The surface this nanobody covers is formed by two helices and their neighbouring loops on a bacterial heavy metal transport/detoxification protein. One helix contributes mostly small or hydrophobic side chains, while the other presents arginines, a serine and a lysine.

The target sequence is: MNQVTFNIEGMHCEACARTIRALLETEPGVKSVDVSFDPGTARILFDPNAANEARLKSRIEKPGYRVVDRAERP

The starting nanobody is: QVQLVESGGGLVQAGDSLRLSCAASGRTSSIIWMGWFRQAPGKERERVASILLPLGIIDYADSVKGRFTISRDNAKRTLYLQMNTLKPEDTAVYYCAALDRDNDMYWGQGTQVTVSS

The predicted pose of the binder on its target:
């Protein structure tokens, strides 16, 4: 099980958070998603055999949300 | 595998309304998200409004909130953007977009909206 935290620019409302949570939850291998706004963060627990960080990032960015950095993983 | 065709763009005056349509065809059952983007000359493309399928979660950019309304006609597989109280800063090419479950993004050709003062 791996964890990643993305910082997401422009996430100022509950609708943004709900949309991003739902997008991530539909990805195979995602176990849990904790999305907050103000500050905009998404914390994702996932199975690295089924999902990867780059694919999770693209699922947020393709709909037009901006990932500005991420926390380091151990 | 999904085709998107926008229509309804044009030249209007500030304060006018305009309705954009996006007809979707092909394998639309795999689509999990649809939205409108716009790109003005010299600017990055930006998300305007979106709907998450099937939960119906709607999200608007701050710049259009209260003026624009996204809606969908499931029977016709058509996405709409009602744009009220248009401003010159809304001038852009507007694109319809869809994301499927496999993370593939589909784009329409774009329709020009020009708002003169």
């Amino acid at each position: 099980m791996n964890q990643v935290t993305f910082n997401i620019e422009g996430m100022h409302c509950e609708a943004c958070a709900r949309t991003i949570r739902a997008l991530l939850e539909t990805e195979p291998g995602v176990k849990s998603v904790d999305v907050s706004f103000d500050p905009g963060t998404a914390r994702i627990l996932f199975d690295p055999n089924a999902a990867n960080e780059a694919r999770l990032k693209s699922r947020i960015e393709k709909p037009g949300y901006r990932v500005v950095d991420r926390a380091e993983r151990p | 595998q999904v085709q998107l065709v926008e229509s309804g763009g044009g030249l209007v005056q500030a304060g006018d309304s305009l309705r954009l349509s996006c007809a979707a065809s092909g394998r639309t059952s795999s689509i999990i998200w649809m939205g409108w983007f716009r790109q003005a000359p010299g600017k990055e493309r930006e998300r305007v409004a979106s709907i998450l399928l099937p939960l119906g979660i709607i999200d608007y950019a701050d710049s259009v909130k209260g003026r624009f309304t996204i809606s969908r006609d499931n029977a016709k597989r058509t996405l709409y953007l009602q744009m009220n109280t248009l401003k010159p800063e809304d001038t852009a090419v507007y694109y319809c977009a869809a994301l499927d479950r496999d993370n593939d993004m589909y784009w329409g050709q774009g329709t020009q909206v020009t708002v003169s003062s």

Residues are numbered sequentially along each chain, without an antibody numbering scheme. Every structure and change in binding here is computed, and none is measured in the lab. Each design makes one or more replacements in the parent sequence, meaning the best binder so far.

At the start, the binder's Trp33 in CDR1 lies against target Leu23 and Pro63. In CDR2, Leu52, Ile57 and Asp59 follow the target helix from Ala15 to Leu23, while CDR3 meets the stretch from Ser58 to Pro63. Framework residues Phe37 and Arg47 cover the target's Pro63 to Tyr65 loop.

The first design changes Ile32 to Met, Trp33 to Phe and Ile57 to Met, and is predicted to be harmful for binding. Met32 sits more closely against target Leu23, Thr26 and Arg59, but the smaller ring at position 33 loses Leu23, and Met57 leaves target Arg18 for Ala22. Losing tryptophan's reach may matter, although the replacements cannot be judged separately.

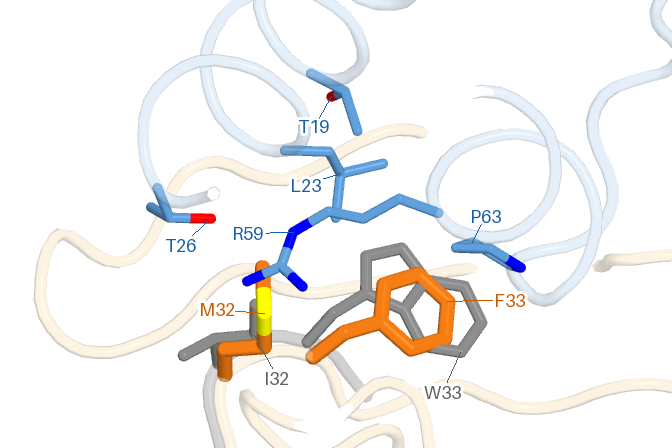
Ile32 to Met and Trp33 to Phe near target Leu23, Thr26 and Pro63, with old side chains gray, new ones orange and target residues blue. In every panel, a dashed line is a polar contact in that particular model; the text follows the consensus of the predictions, so the two can differ.

With Ile32 to Ser, Asp59 to Glu and Arg101 to Asp, the modelled hold is far looser than that of the parent sequence. Glu59 keeps the hydrogen bond to target Tyr65 but loses contact with Ala15. Ser32 gains a hydrogen bond to target Arg59 and Asp101 a salt bridge, so the contacts do little to explain such a large drop.

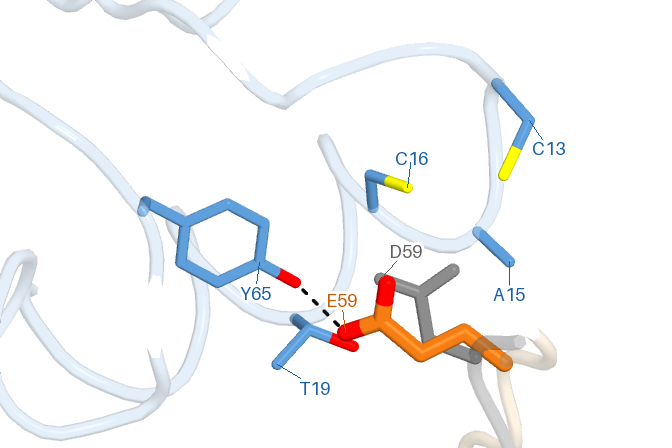
Asp59 to Glu beside target Ala15, Cys16 and Tyr65.

The computed verdict on Leu52 to Ile is improved binding. This CDR2 side chain still rests on target Ala22 and Leu23, and now also meets Thr19. Isoleucine branches closer to the backbone than leucine, which may fit this face of the helix better. Elsewhere, the binder's Arg101 gains a backbone hydrogen bond to target Arg55, while Asn103 loses its bond to target Ser58. Ile52 enters the parent sequence.

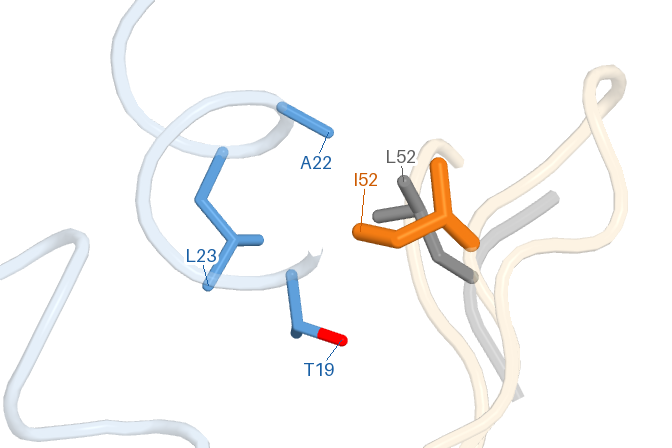
Leu52 to Ile beside target Thr19, Ala22 and Leu23.

Changing Ile57 to Phe, Asp59 to Trp and Arg101 to Phe leaves the predicted hold much looser. Phe57 adds contact with target Ala22, and Phe101 keeps the backbone bonds, but Trp59 gives up target Ala15 and Tyr65. The binder's Phe37 also comes away from target Gly64, suggesting that the added bulk disturbs how the nanobody sits.

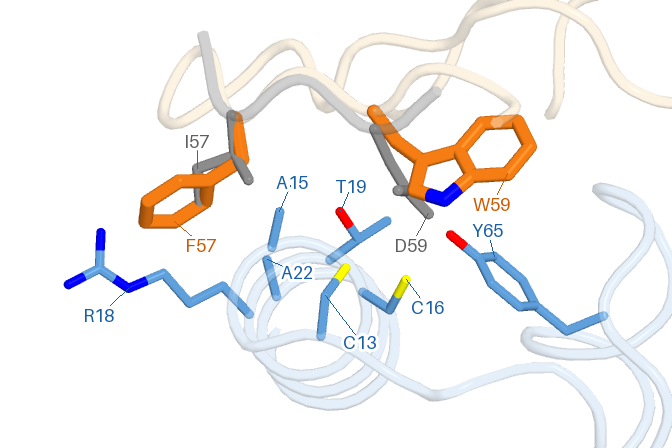
Asp59 to Trp and Ile57 to Phe near target Cys16, Arg18 and Ala22.

Together, Ile32 to Val, Asp59 to Ala and Asn103 to Leu are expected to harm binding. In the parent sequence, Asn103 in CDR3 forms hydrogen bonds with target Arg59 and the backbone of Arg55. Leucine occupies the same area, but its side chain cannot make those bonds, a plausible cost on so polar a patch. Ala59 also lacks the bond to target Tyr65, while Val32 remains at the fringe.

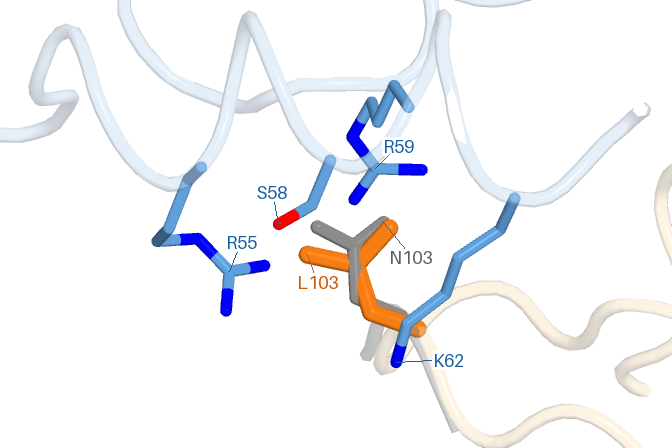
Asn103 to Leu among target Arg55, Ser58, Arg59 and Lys62.

A design with Ile57 to Leu, Asp59 to Gly and Asn103 to Ser has a far weaker predicted grip than the parent sequence. Leu57 still touches target Arg18, but Gly59 has no side chain to offer target Ala15, Cys16 or Tyr65. Ser103 keeps bonds to target Arg59 and Lys62 yet no longer reaches Arg55. Thinning the contact with both helices probably adds up.

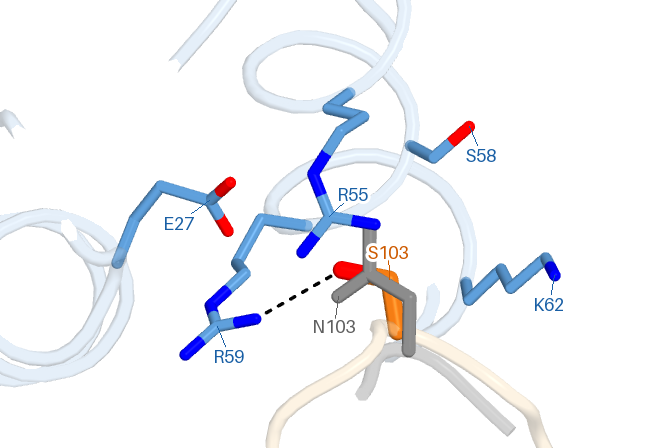
Asn103 to Ser near target Arg55, Arg59 and Lys62.

For Ile57 to Arg, Asp59 to Phe and Arg101 to Leu, the computed verdict is greatly reduced binding. Arg57 puts a positive charge beside target Arg18, where isoleucine offered a neutral surface, so repulsion is a likely contributor. Phe59 keeps target Ala15 but loses Cys16 and Tyr65, while Leu101 preserves the backbone bonds.

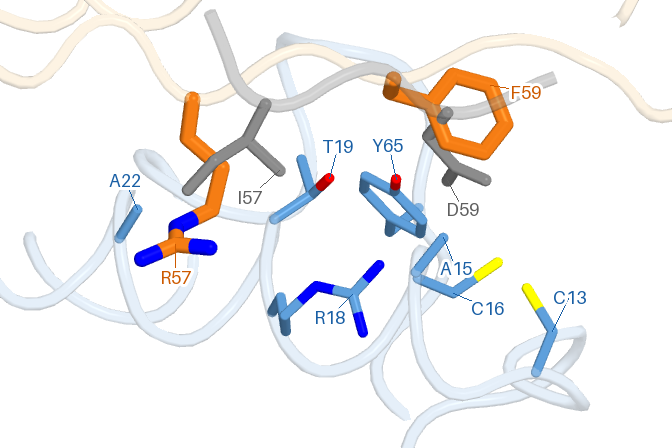
Asp59 to Phe and Ile57 to Arg near target Ala15, Arg18 and Ala22.

On its own, Asp59 to Ala leaves the modelled hold about as it was. Alanine stays against target Ala15 and Cys16 while dropping the hydrogen bond to Tyr65, and the binder's Arg47 picks up bonds to the target backbone at Pro63 and Gly64. The Tyr65 bond thus seems dispensable, which points to Val32 or Leu103 in the earlier design containing Ala59. The parent sequence keeps Asp59.

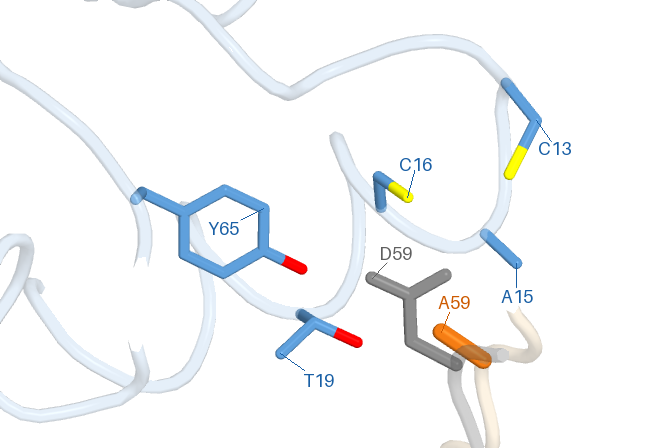
Asp59 to Ala beside target Ala15, Cys16 and Tyr65.

The combination of Ser50 to Lys, Ile58 to Asn and Asp102 to Asn is predicted to be very harmful. In the parent sequence, Ser50 and Ile58 only graze the target near Thr19, and Asp102 makes a backbone bond to target Arg55. A long, charged lysine may not fit at position 50, but the variant has no reliable bound structure in which to check.

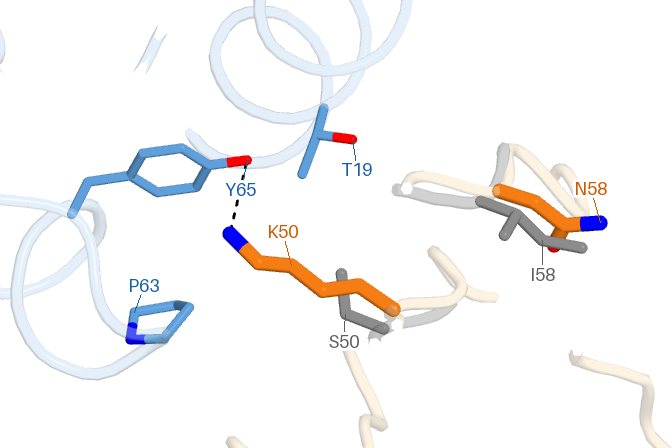
Ser50 to Lys and Ile58 to Asn near target Thr19, Pro63 and Tyr65.

Judged against the parent sequence, Arg101 to Gln gives a predicted hold that is neither firmer nor looser. Glutamine keeps the backbone bond to target Arg59, loses the one to Arg55, and adds hydrogen bonds to Arg59 and the backbone of Thr26. The exchange appears roughly even, and the replacement is set aside.

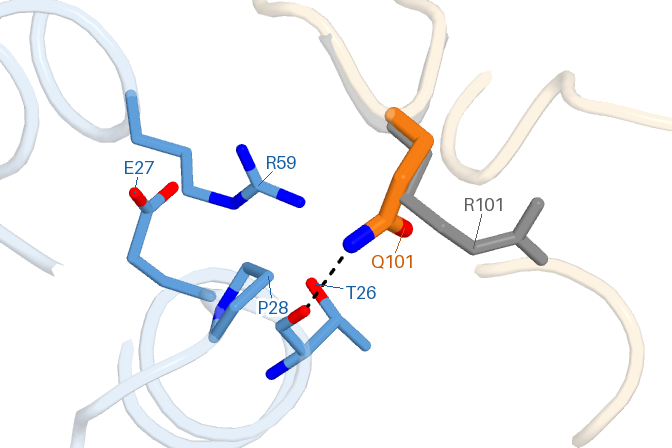
Arg101 to Gln near target Thr26 and Arg59.

The prediction for Ile57 to Val, Ile58 to Thr and Met105 to Tyr is sharply reduced binding. Val57 still meets target Arg18, Thr58 stays peripheral, and Tyr105 keeps methionine's contact with target Lys62 while adding a bond to its backbone. The binder's Asn103 loses its packing against target Arg55, but these modest shifts do not account for the size of the loss.

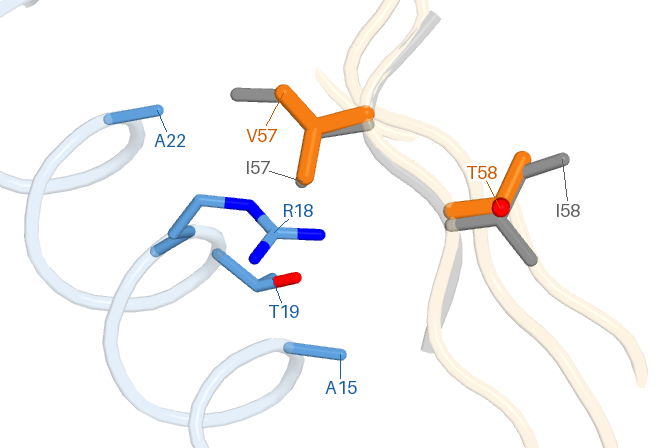
Ile57 to Val and Ile58 to Thr near target Ala15, Arg18 and Thr19.

Changing Ile57 to Pro, Asp102 to Glu and Asn103 to Arg loosens the modelled hold. Arg103 finds a salt bridge with target Glu27, but brings its charge close to Arg55 and Arg59, where asparagine made hydrogen bonds. That repulsion may outweigh the new pairing. Glu102 loses steady contact with the target, and Pro57 remains on target Arg18.

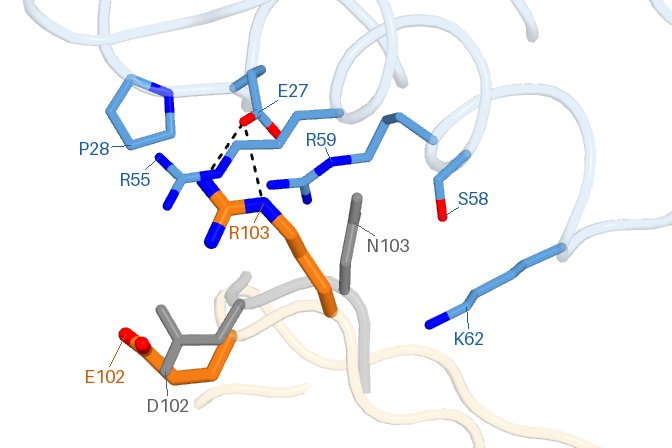
Asn103 to Arg and Asp102 to Glu near target Glu27, Arg55 and Arg59.

Asp59 to Val, Leu99 to Asp and Arg101 to Asp are together expected to damage binding severely. No dependable placement on the target emerges, so the new contacts are unknown. Leu99 in CDR3 normally rests against target Lys62 and Pro63, and a short, charged aspartate may be a poor substitute for that hydrophobic surface.

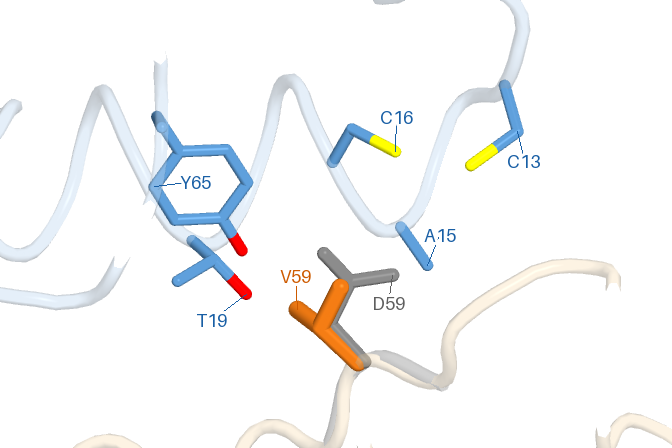
Asp59 to Val, overlaid on the parent's pose, near target Ala15, Cys16 and Tyr65.

With Asp59 to Ala, Asp100 to Leu and Asn103 to Asp, the predicted hold is firmer than that of the parent sequence. Aspartate is about the size of asparagine, but its negative charge forms salt bridges with target Arg55, Arg59 and Lys62, alongside a hydrogen bond to Ser58. Ala59 keeps target Ala15 and Cys16, and position 100 only brushes target Arg59 before and after. Charge pairing at 103 is an appealing explanation, though it is not tested alone, and the binder's Ile32 also settles against target Leu23 and Thr26. All three replacements join the parent sequence.

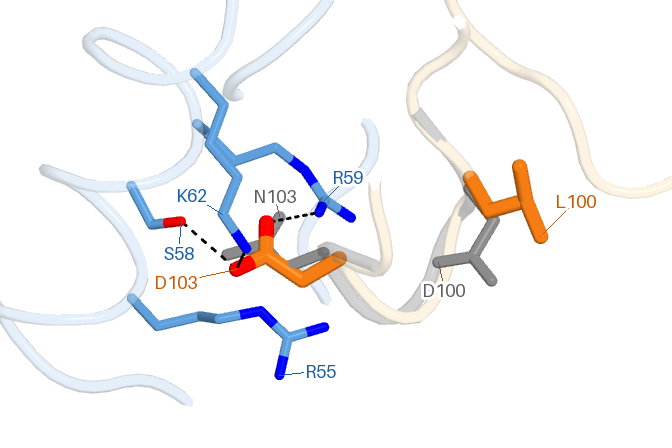
Asn103 to Asp and Asp100 to Leu near target Arg55, Ser58, Arg59 and Lys62.

The computed verdict on Ser50 to Gly, Leu99 to Tyr and Arg101 to Gln is stronger binding. Tyr99 keeps target Lys62 and trades Pro63 for packing and a hydrogen bond with Arg59. A ring tipped with a hydroxyl can suit both the hydrocarbon stem and the polar end of such basic side chains. Gln101 adds a bond to the backbone of target Thr26, while Gly50 gives up a faint contact with target Thr19. The gain belongs to the group, and all three are carried forward.

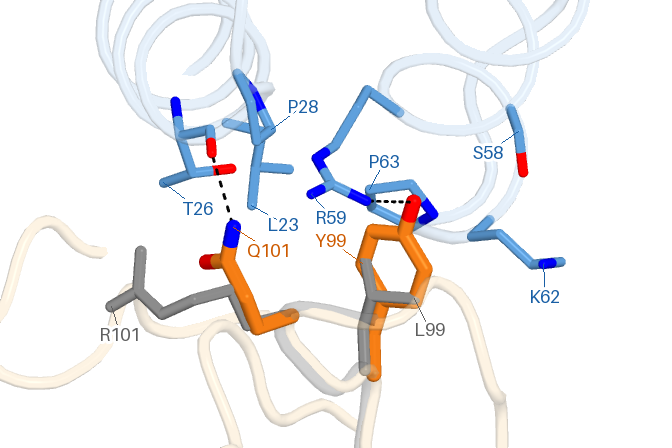
Leu99 to Tyr and Arg101 to Gln near target Thr26, Arg59 and Lys62.

Ile52 to Leu, Ile58 to Phe and Leu100 to Pro leave the expected hold looser. Leu52 touches the same target residues as isoleucine, Phe58 stays marginal, and Pro100 has no stable contact. Elsewhere, the binder's Ile32 loses target Arg59, Trp33 loses target Leu23, and Gln101 loses its bond to target Arg55, although some new contacts form. The result fits the earlier preference for Ile52, but proline may also reshape CDR3.

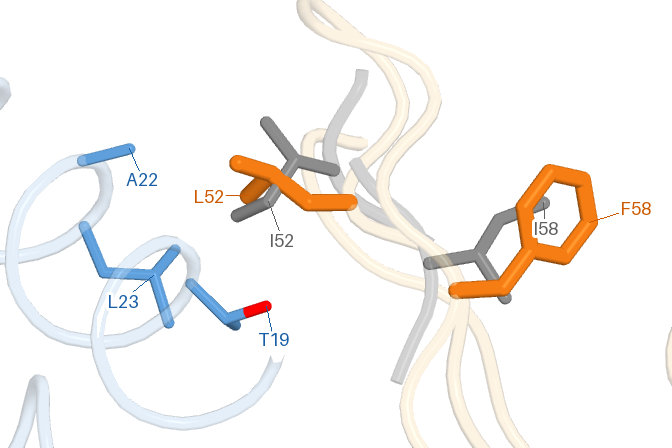
Ile52 to Leu and Ile58 to Phe near target Thr19, Ala22 and Leu23.

The single replacement Asp103 to Glu is predicted to be harmful. Glutamate retains the salt bridges to target Arg55 and Arg59, but loses the one to Lys62 and approaches the negatively charged Glu27. Since the charge is unchanged, the extra methylene seems to carry the carboxylate beyond its best position.

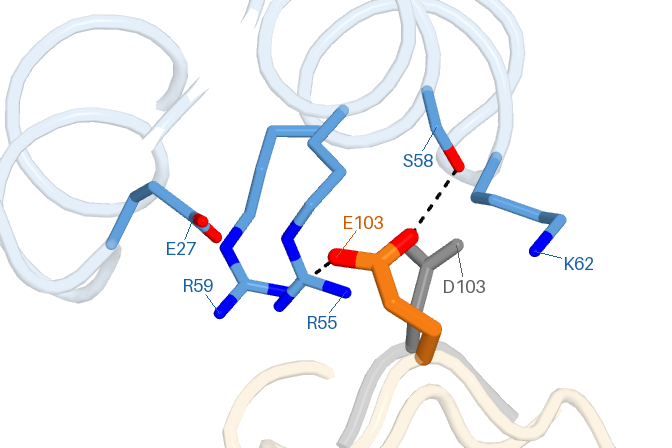
Asp103 to Glu among target Glu27, Arg55, Arg59 and Lys62.

Compared with the parent sequence, a design with Ile32 to Ser, Ile52 to Arg and Tyr99 to Pro has a far looser computed hold. Its position on the target is uncertain. Both original isoleucines lie against target Leu23, and Tyr99 engages target Arg59 and Lys62, so these replacements probably undermine packing in all three CDRs.

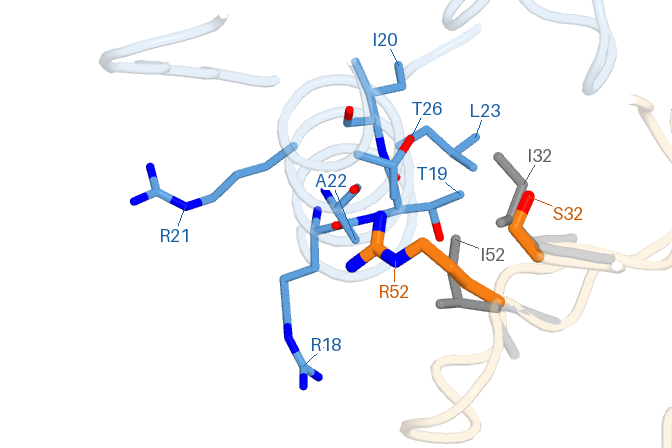
Ile52 to Arg and Ile32 to Ser, overlaid on the parent's pose, near target Thr19, Ala22, Leu23 and Thr26.

For Ile57 to Leu, Tyr99 to Arg and Asp102 to Lys, the prediction is much weaker binding. There is again no trustworthy bound structure to inspect. Tyr99 lies against target Arg59 and Lys62 in the parent sequence, and Asp102 is near target Arg55, so positive charges at these positions could well be repelled.

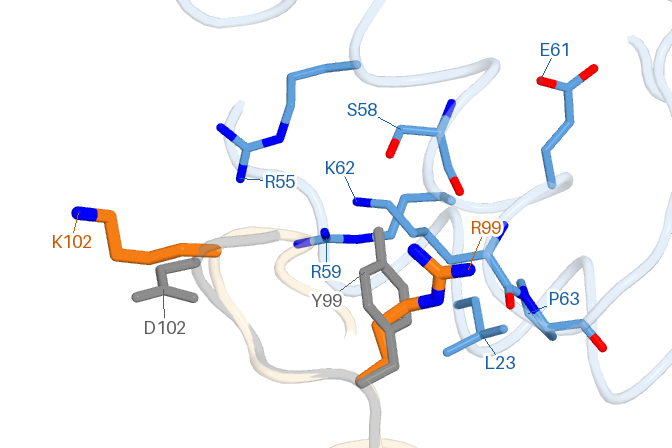
Tyr99 to Arg and Asp102 to Lys, overlaid on the parent's pose, near target Arg55, Arg59 and Lys62.

The best design overall carries Ser50 to Gly, Leu52 to Ile, Asp59 to Ala, Leu99 to Tyr, Asp100 to Leu, Arg101 to Gln and Asn103 to Asp. It is predicted to bind far better than the starting nanobody, and its interface is modelled with confidence.

Its sequence is: QVQLVESGGGLVQAGDSLRLSCAASGRTSSIIWMGWFRQAPGKERERVAGIILPLGIIAYADSVKGRFTISRDNAKRTLYLQMNTLKPEDTAVYYCAAYLQDDDMYWGQGTQVTVSS

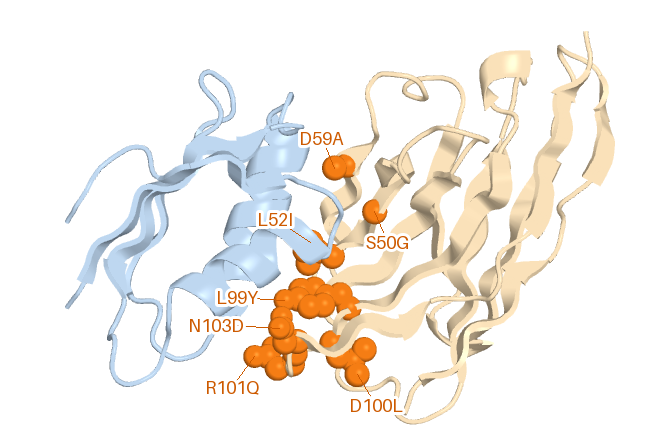
The whole final complex, with the target pale blue, the binder pale orange and side chains that differ from the start as orange spheres.

Against the target's basic patch of Arg55, Arg59 and Lys62, the predictions favor a short acidic side chain at binder position 103, where aspartate does better than glutamate. Tyr99 and Gln101 complement it with packing and hydrogen bonds, although their benefit is seen only as a group with Gly50, and Gln101 alone is neutral.

Along the other helix, the predictions favor compact hydrophobic side chains, most clearly Ile52 against target Thr19, Ala22 and Leu23. Alanine is enough at binder position 59. The binder's Ile32, Trp33 and Ile57 are retained around target Leu23 and Arg18, while its Phe37, Arg47 and Met105 cover target Lys62 to Tyr65, and framework Asp62 bonds to target His12.

The changes to avoid, on the evidence of combined replacements, are new positive charges in CDR2 or CDR3, large rings or glycine at binder position 59, and aspartate or proline at 99. A new hydrogen bond or salt bridge does not ensure a predicted gain, and the favored designs match the target's charge while preserving the packing around it.